# Editing a minibinder against a DUF4411 domain-containing protein

The target is a DUF4411 domain-containing protein: MEKQERLFYKTIYCIDSNSLINITRYPGYPRELFPSIWNKLENMVNESELISQVEVFRELKRKEDKILEWCKQNKNMFKDINERQIKEVKNVKTKYNPNYWEMKTNDKSGHWADPWLISLSICEKTNTATIIIVTDEKNAENHIPYIANYFNIRCLNLIGFFKNIGIKC

Our starting binder is: MKKKYSKKFDEKKKELYVQSGLKLKIFKKKGDDKYTSKTIKVKNGKPLKDGPSTLEELKASAKKAGVSFSSLYYFLLNVDIN

Every structure and binding outcome here comes from prediction, and nothing has been measured.

1. Think of the binder edits Lys7Val/Tyr74Asn/Asn78Leu as a predicted upgrade to binding. In the binder's second helix, Asn74 gives up tyrosine's broad packing but still hydrogen bonds to the target's Trp112 backbone and Trp116. Leu78 trades hydrogen bonds to the target's Trp101 and Thr105 for packing on Glu102, while Val7 has no steady contact. The pose shifts, and the binder's Lys25 and Thr39 find hydrogen bonds to the target's Thr105 backbone and Asn106. A smaller residue at 74 may allow this reseating, though no edit is isolated. This becomes the parent.

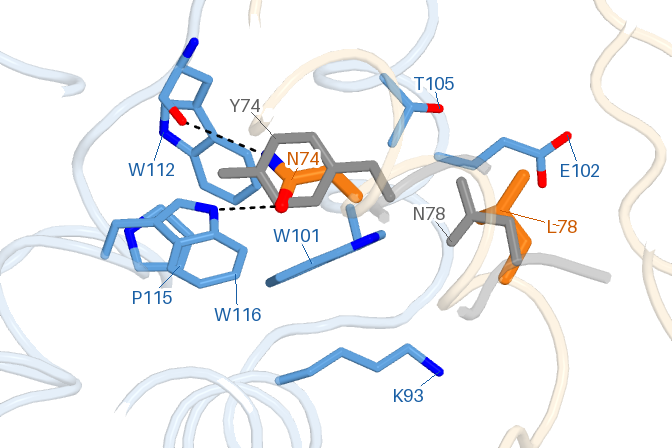
Tyr74Asn and Asn78Leu near the target's Trp101, Glu102 and Trp116, with old side chains gray, new ones orange and target residues blue. Each close-up shows one of several predicted models, with close polar atoms joined by dashes; the discussion ignores those that don't recur across predictions.

2. The Phe69Leu/Ser70Gly/Phe75Leu substitutions reduce predicted affinity for the target. All sit in the second helix. Phe69 packs against the target's Ile81, Ile86 and Trp116, but leucine reaches only Ile81. Gly70 has no side chain to pack with, and position 75 stays marginal. The pose moves, and the binder's Lys25 and Thr39 lose their hydrogen bonds. Thinner packing is a plausible cause, and we keep the parent.

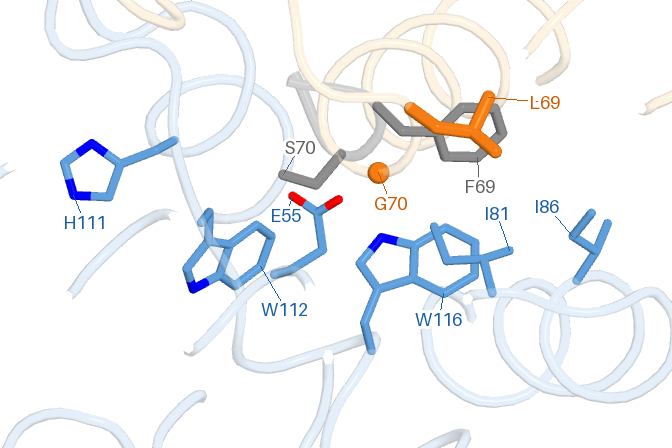
Ser70Gly and Phe69Leu beside the target's Glu55, Ile81, Ile86 and Trp116.

3. The Lys59Ile/Phe69Tyr/Ser71Glu variant is predicted to bind the target far worse. There is no reliable pose, so we reason from the parent. Isoleucine cannot make the salt bridge from Lys59, in the first helix, to the target's Asp80. Tyr69 brings a hydroxyl toward the target's isoleucines, and Glu71 puts a charge where serine hydrogen bonds to the target's Gly110 backbone. Any of these could be responsible.

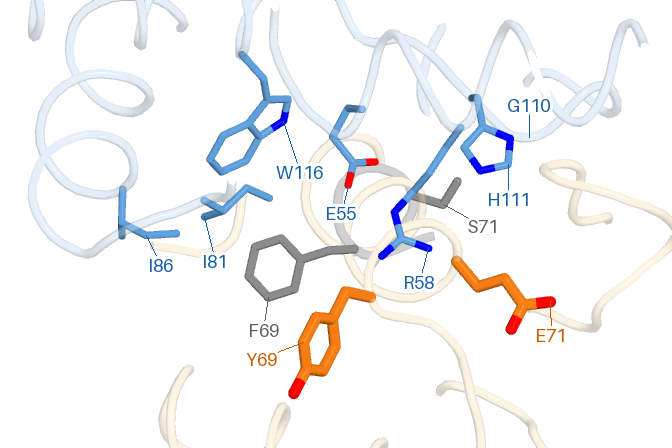
Phe69Tyr and Ser71Glu laid onto the parent's pose, with the target's Ile81, Ile86 and Gly110.

4. Tyr73Asn/Ile81Ala greatly weakens predicted binding to the target. The model cannot place this binder with confidence. In the parent, Tyr73 lies against the target's Ile86, Val89 and Trp116, a hydrophobic patch that a small polar asparagine would cover poorly. The binder's own Ile81, in a loop, has no steady contact, so suspicion falls mainly on position 73.

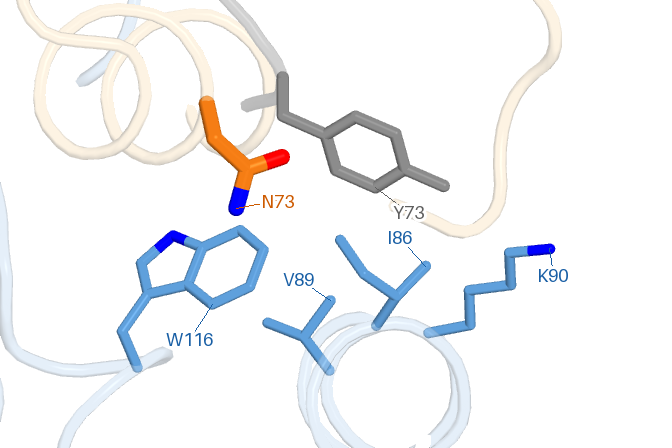
Tyr73Asn laid onto the parent's pose, facing the target's Ile86, Val89 and Trp116.

5. For the binder carrying Phe9Tyr/Ser70Ala/Asp80Gly, the modelled association with the target is favored over the parent. Only position 70 holds a steady contact. Alanine drops the hydrogen bonds to the target's Glu55 but still packs on Glu55 and Trp116. The binder's Ser68 now bonds to Glu55, and its Asp33 gains a salt bridge to the target's Arg58. A helix-friendly methyl may suit this spot, although the other edits could act through the fold. We carry all three forward.

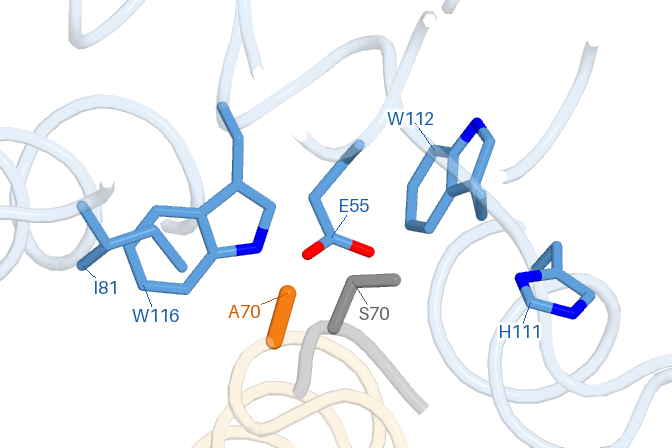
Ser70Ala beside the target's Glu55 and Trp116.

6. Think of Ala70Ser/Asn74Ala as a large predicted downgrade to binding. Serine regains its hydrogen bond to the target's Glu55. Ala74 still packs on the target's Trp101 but cannot accept the hydrogen bond from Trp116, and the binder's Leu78 slips off the target's Thr105. Earlier parents tolerate Ser70, which suggests the loss of Asn74 matters more, though the reversion may add to it.

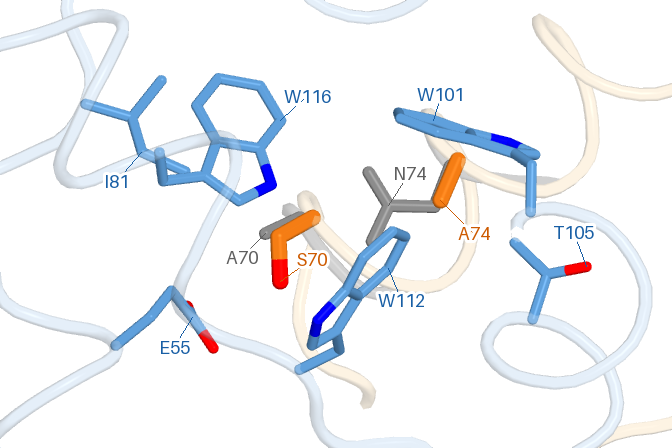
Asn74Ala and Ala70Ser with the target's Glu55, Trp101, Thr105 and Trp116.

7. The Ala70Gly/Tyr73Asp/Leu78Glu substitutions sharply reduce predicted affinity, leaving no trustworthy pose. Gly70 removes the methyl that rests on the target's Trp116, and Asp73 offers a charge to the hydrophobic patch. Glu78 replaces a leucine that packs on the target's Trp101, Glu102 and Thr105, so it would put one acid beside another. Each looks costly, and we cannot separate them.

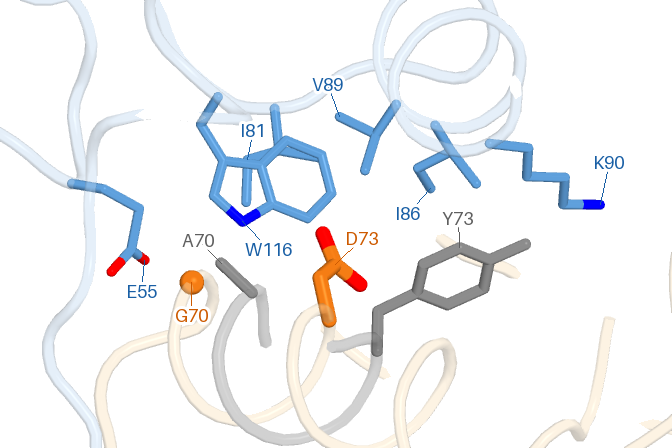
Tyr73Asp and Ala70Gly with the target's Glu55, Ile86, Val89 and Trp116.

8. The Ser71Asn/Tyr73Trp variant is predicted to bind the target about as well as the parent. Asn71 preserves the hydrogen bond to the target's Gly110 backbone and adds some packing there. Trp73 covers the target's Ile86 and Trp116, though no longer Val89. Elsewhere, the binder's Lys34 loses its salt bridge to the target's Glu64. Both edits conserve the old chemistry, which probably explains the tolerance. The parent stays.

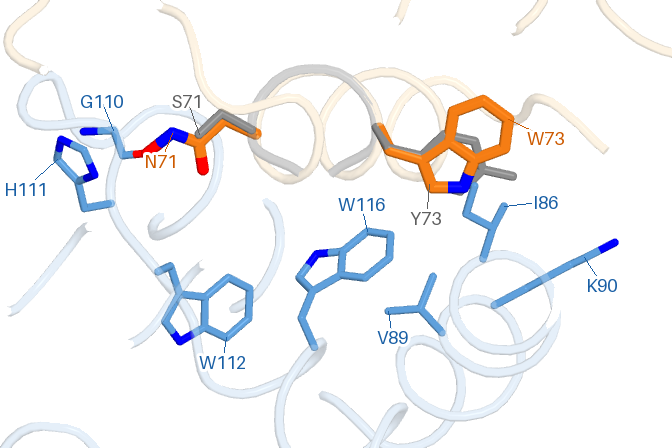
Tyr73Trp and Ser71Asn near the target's Ile86, Val89, Gly110 and Trp116.

9. Ser68Tyr/Ala70Val/Tyr73Glu severely weakens predicted binding. No dependable pose emerges. Tyr68, in the loop before the second helix, replaces the serine that hydrogen bonds to the target's Glu55, and branched Val70 may crowd the space alanine fills. Glu73 again sets a charge against the hydrophobic patch. Asparagine, aspartate and glutamate at 73 all accompany a lost pose, though always alongside other edits.

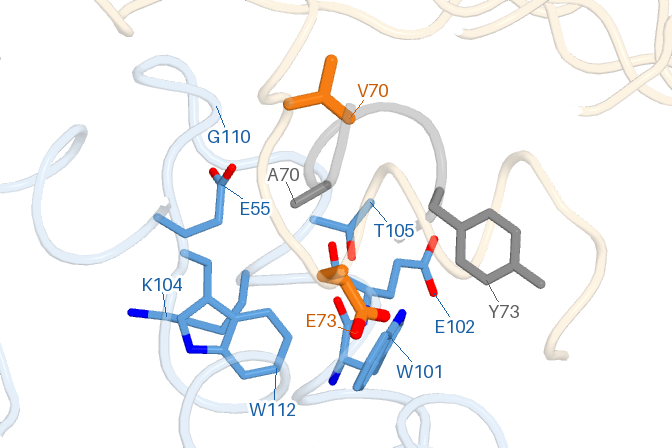
Tyr73Glu and Ala70Val laid onto the parent's pose, with target residues including Glu55, Trp101 and Trp112.

10. For the binder carrying Leu22Lys/Leu72Ala, the computed association is favored over the parent. Position 22 is in a loop and 72 is in the second helix, and neither steadily touches the target before or after. The contacts do not explain this gain, which might arise within the binder's own fold. This is our new parent.

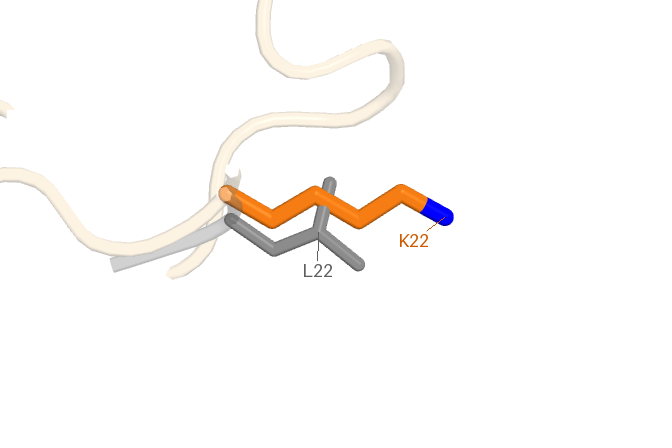
Leu22Lys, with no target residue close enough to be drawn.

11. Think of Leu55Ile/Ser68Leu/Leu78Ala as a predicted downgrade to binding. Ile55, in the first helix, gains packing on the target's Ile86. Leu68 exchanges the hydrogen bond to the target's Glu55 for packing on Arg58 and His111. Ala78 only grazes the target's Trp101, Glu102 and Thr105, which leucine covers. The binder's Asp33 and Lys34 also lose salt bridges to the target's Arg58 and Glu64. The new packing apparently fails to repay these losses.

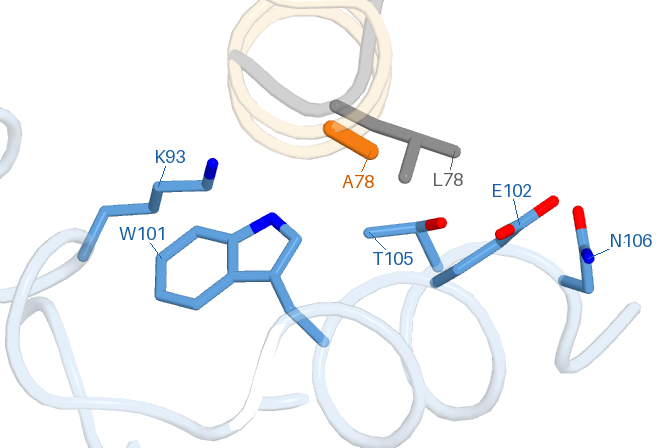
Leu78Ala facing the target's Trp101, Glu102 and Thr105.

12. The Asp33Tyr/Ser68Arg/Leu77Trp substitutions greatly reduce predicted affinity, and the pose is too uncertain to read. In the parent, the binder's loop residue Asp33 forms salt bridges with the target's Arg58 and Lys61. Tyrosine removes that charge, while Arg68 would add a like charge near Arg58. Tryptophan may also be too bulky where Leu77 nestles among the target's Val89, Lys90, Lys93 and Trp101.

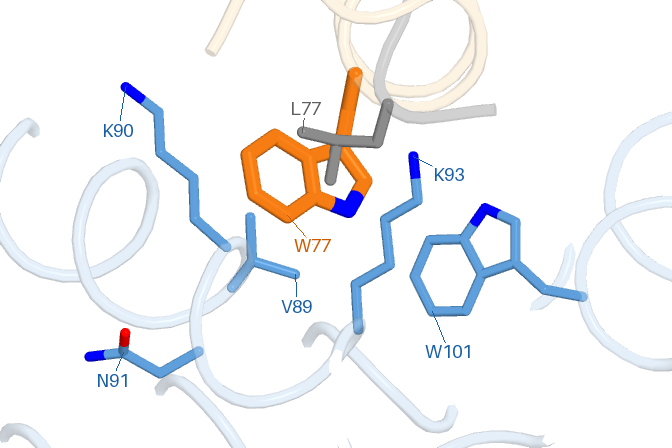
Leu77Trp near the target's Val89, Lys90, Lys93 and Trp101.

13. The Asn74Leu/Asn82Gln variant is predicted to bind the target worse. Leu74 packs more widely, on the target's Trp101, Trp112, Pro115 and Trp116, but loses the hydrogen bond to Trp116. The binder's terminal residue 82 gives up only a glancing touch. As with Ala74, the binder's Leu78 leaves the target's Thr105. Together, these variants suggest that extra packing cannot replace the asparagine's hydrogen bond.

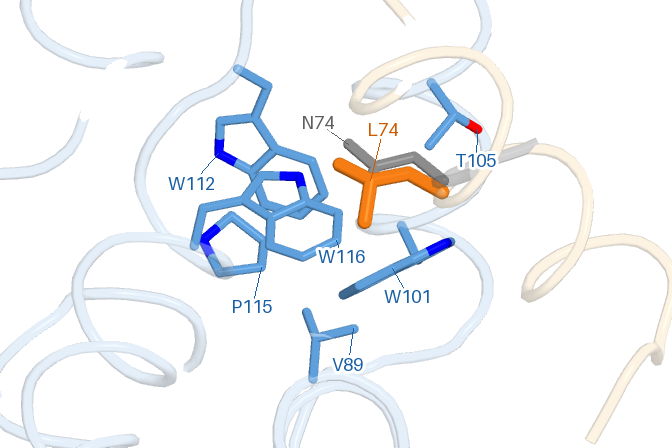
Asn74Leu among the target's Trp101, Trp112, Pro115 and Trp116.

14. Asp33Trp/Phe69Val/Leu77Trp strongly weakens predicted binding. Trp33 lies on the target's Lys61 and Arg62 but cannot form salt bridges. Val69 keeps the target's Ile81 and loses Ile86, while Trp77 touches Lys90 and Lys93 but misses Val89 and Trp101. The binder's Lys25, Lys34 and Tyr35 lose contacts too. The damage is probably shared across these sites.

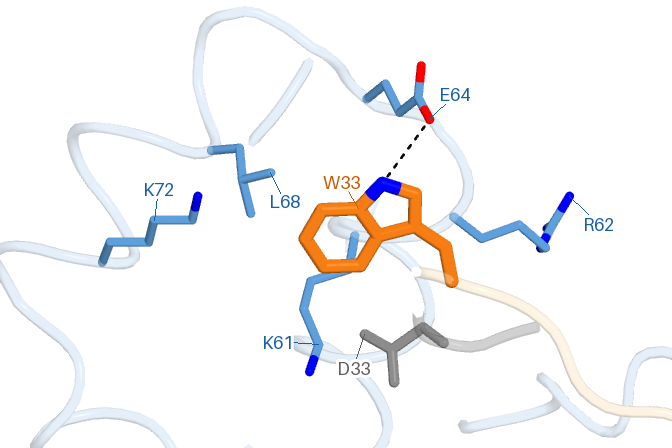
Asp33Trp near the target's Lys61, Arg62 and Glu64, with the old binder laid onto the new pose.

15. For the binder carrying Asp33Thr/Ser37Leu/Ala70Arg, the predicted association is heavily disfavored relative to the parent. The model finds no convincing placement. Thr33 lacks the negative charge, and Leu37 alters a strand residue whose backbone pairs with the target's Lys108. Arginine might seem a good partner for the target's Glu55, but alanine's place against Glu55 and Trp116 probably leaves it too little room.

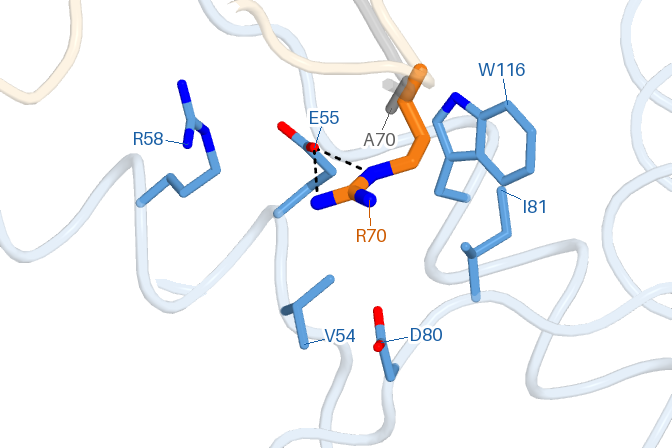
Ala70Arg with the target's Glu55, Arg58 and Trp116.

16. Think of Asp33Met/Phe75Ala as a predicted downgrade to binding. Met33 packs on the target's Arg58 but forfeits the salt bridges and the backbone hydrogen bond to His111. Position 75 merely brushes the target's Thr105 either way. The binder's Lys34 and Lys59 lose salt bridges, and its Ser37 trades the target's Lys108 for Thr105. The missing charge at 33 is the likelier cause, though Ala75 could disturb the fold.

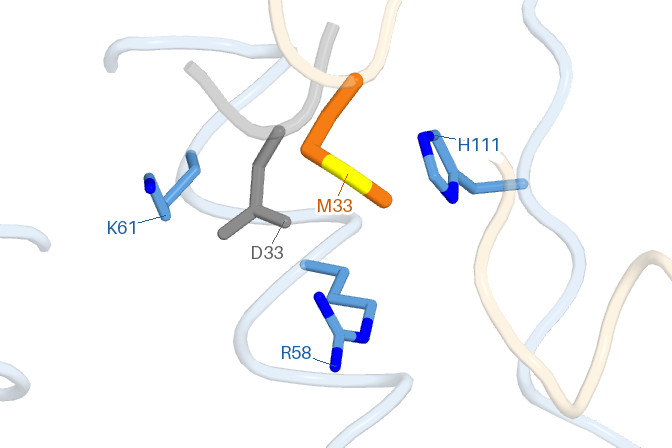
Asp33Met beside the target's Arg58, Lys61 and His111.

Our best design is the one from trial 10, carrying Lys7Val/Phe9Tyr/Leu22Lys/Ser70Ala/Leu72Ala/Tyr74Asn/Asn78Leu/Asp80Gly. It has a confidently modelled interface and is predicted to bind far better than the start.

Its sequence is: MKKKYSVKYDEKKKELYVQSGKKLKIFKKKGDDKYTSKTIKVKNGKPLKDGPSTLEELKASAKKAGVSFASAYNFLLLVGIN

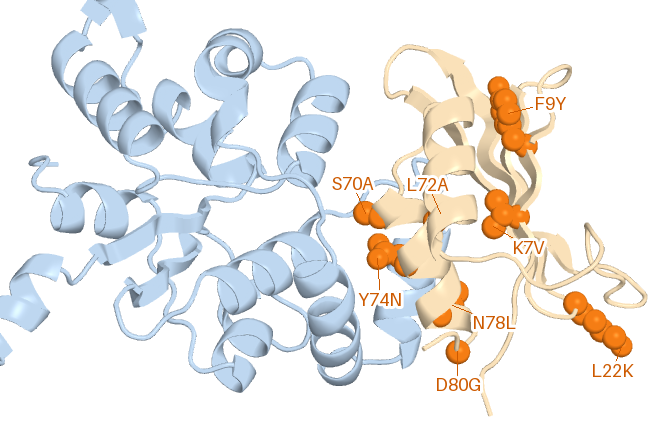
The whole final complex, with the target pale blue, the binder pale orange and side chains that differ from the start as orange spheres.

So what does this target want? Remembering that the edits come in groups, the predictions favor a binder helix with a largely hydrophobic face. That means phenylalanine at 69 against the target's Ile81 and Ile86, tyrosine or tryptophan at 73 over Ile86 and Trp116, and leucines at 77 and 78 around Trp101. Between them, the binder does best with a small alanine at 70 and an asparagine at 74 that hydrogen bonds to the target's Trp116.

Around that core, the predictions favor polar partners. The binder's Ser68 bonds to the target's Glu55, and serine or asparagine at 71 bonds to the Gly110 backbone. The binder's Asp33 pairs with the target's Arg58 and Lys61, while its Lys34 and Lys59 meet the target's Glu64 and Glu83. Its Lys25, Ser37 and Thr39 hydrogen bond along the target's stretch from Thr105 to Lys108.

The predictions argue against asparagine or an acid at binder position 73, smaller side chains at 69, glycine or bulk at 70, and tryptophan at 77. They also disfavor giving up the charge at 33 or the hydrogen bond at 74, even in exchange for more packing.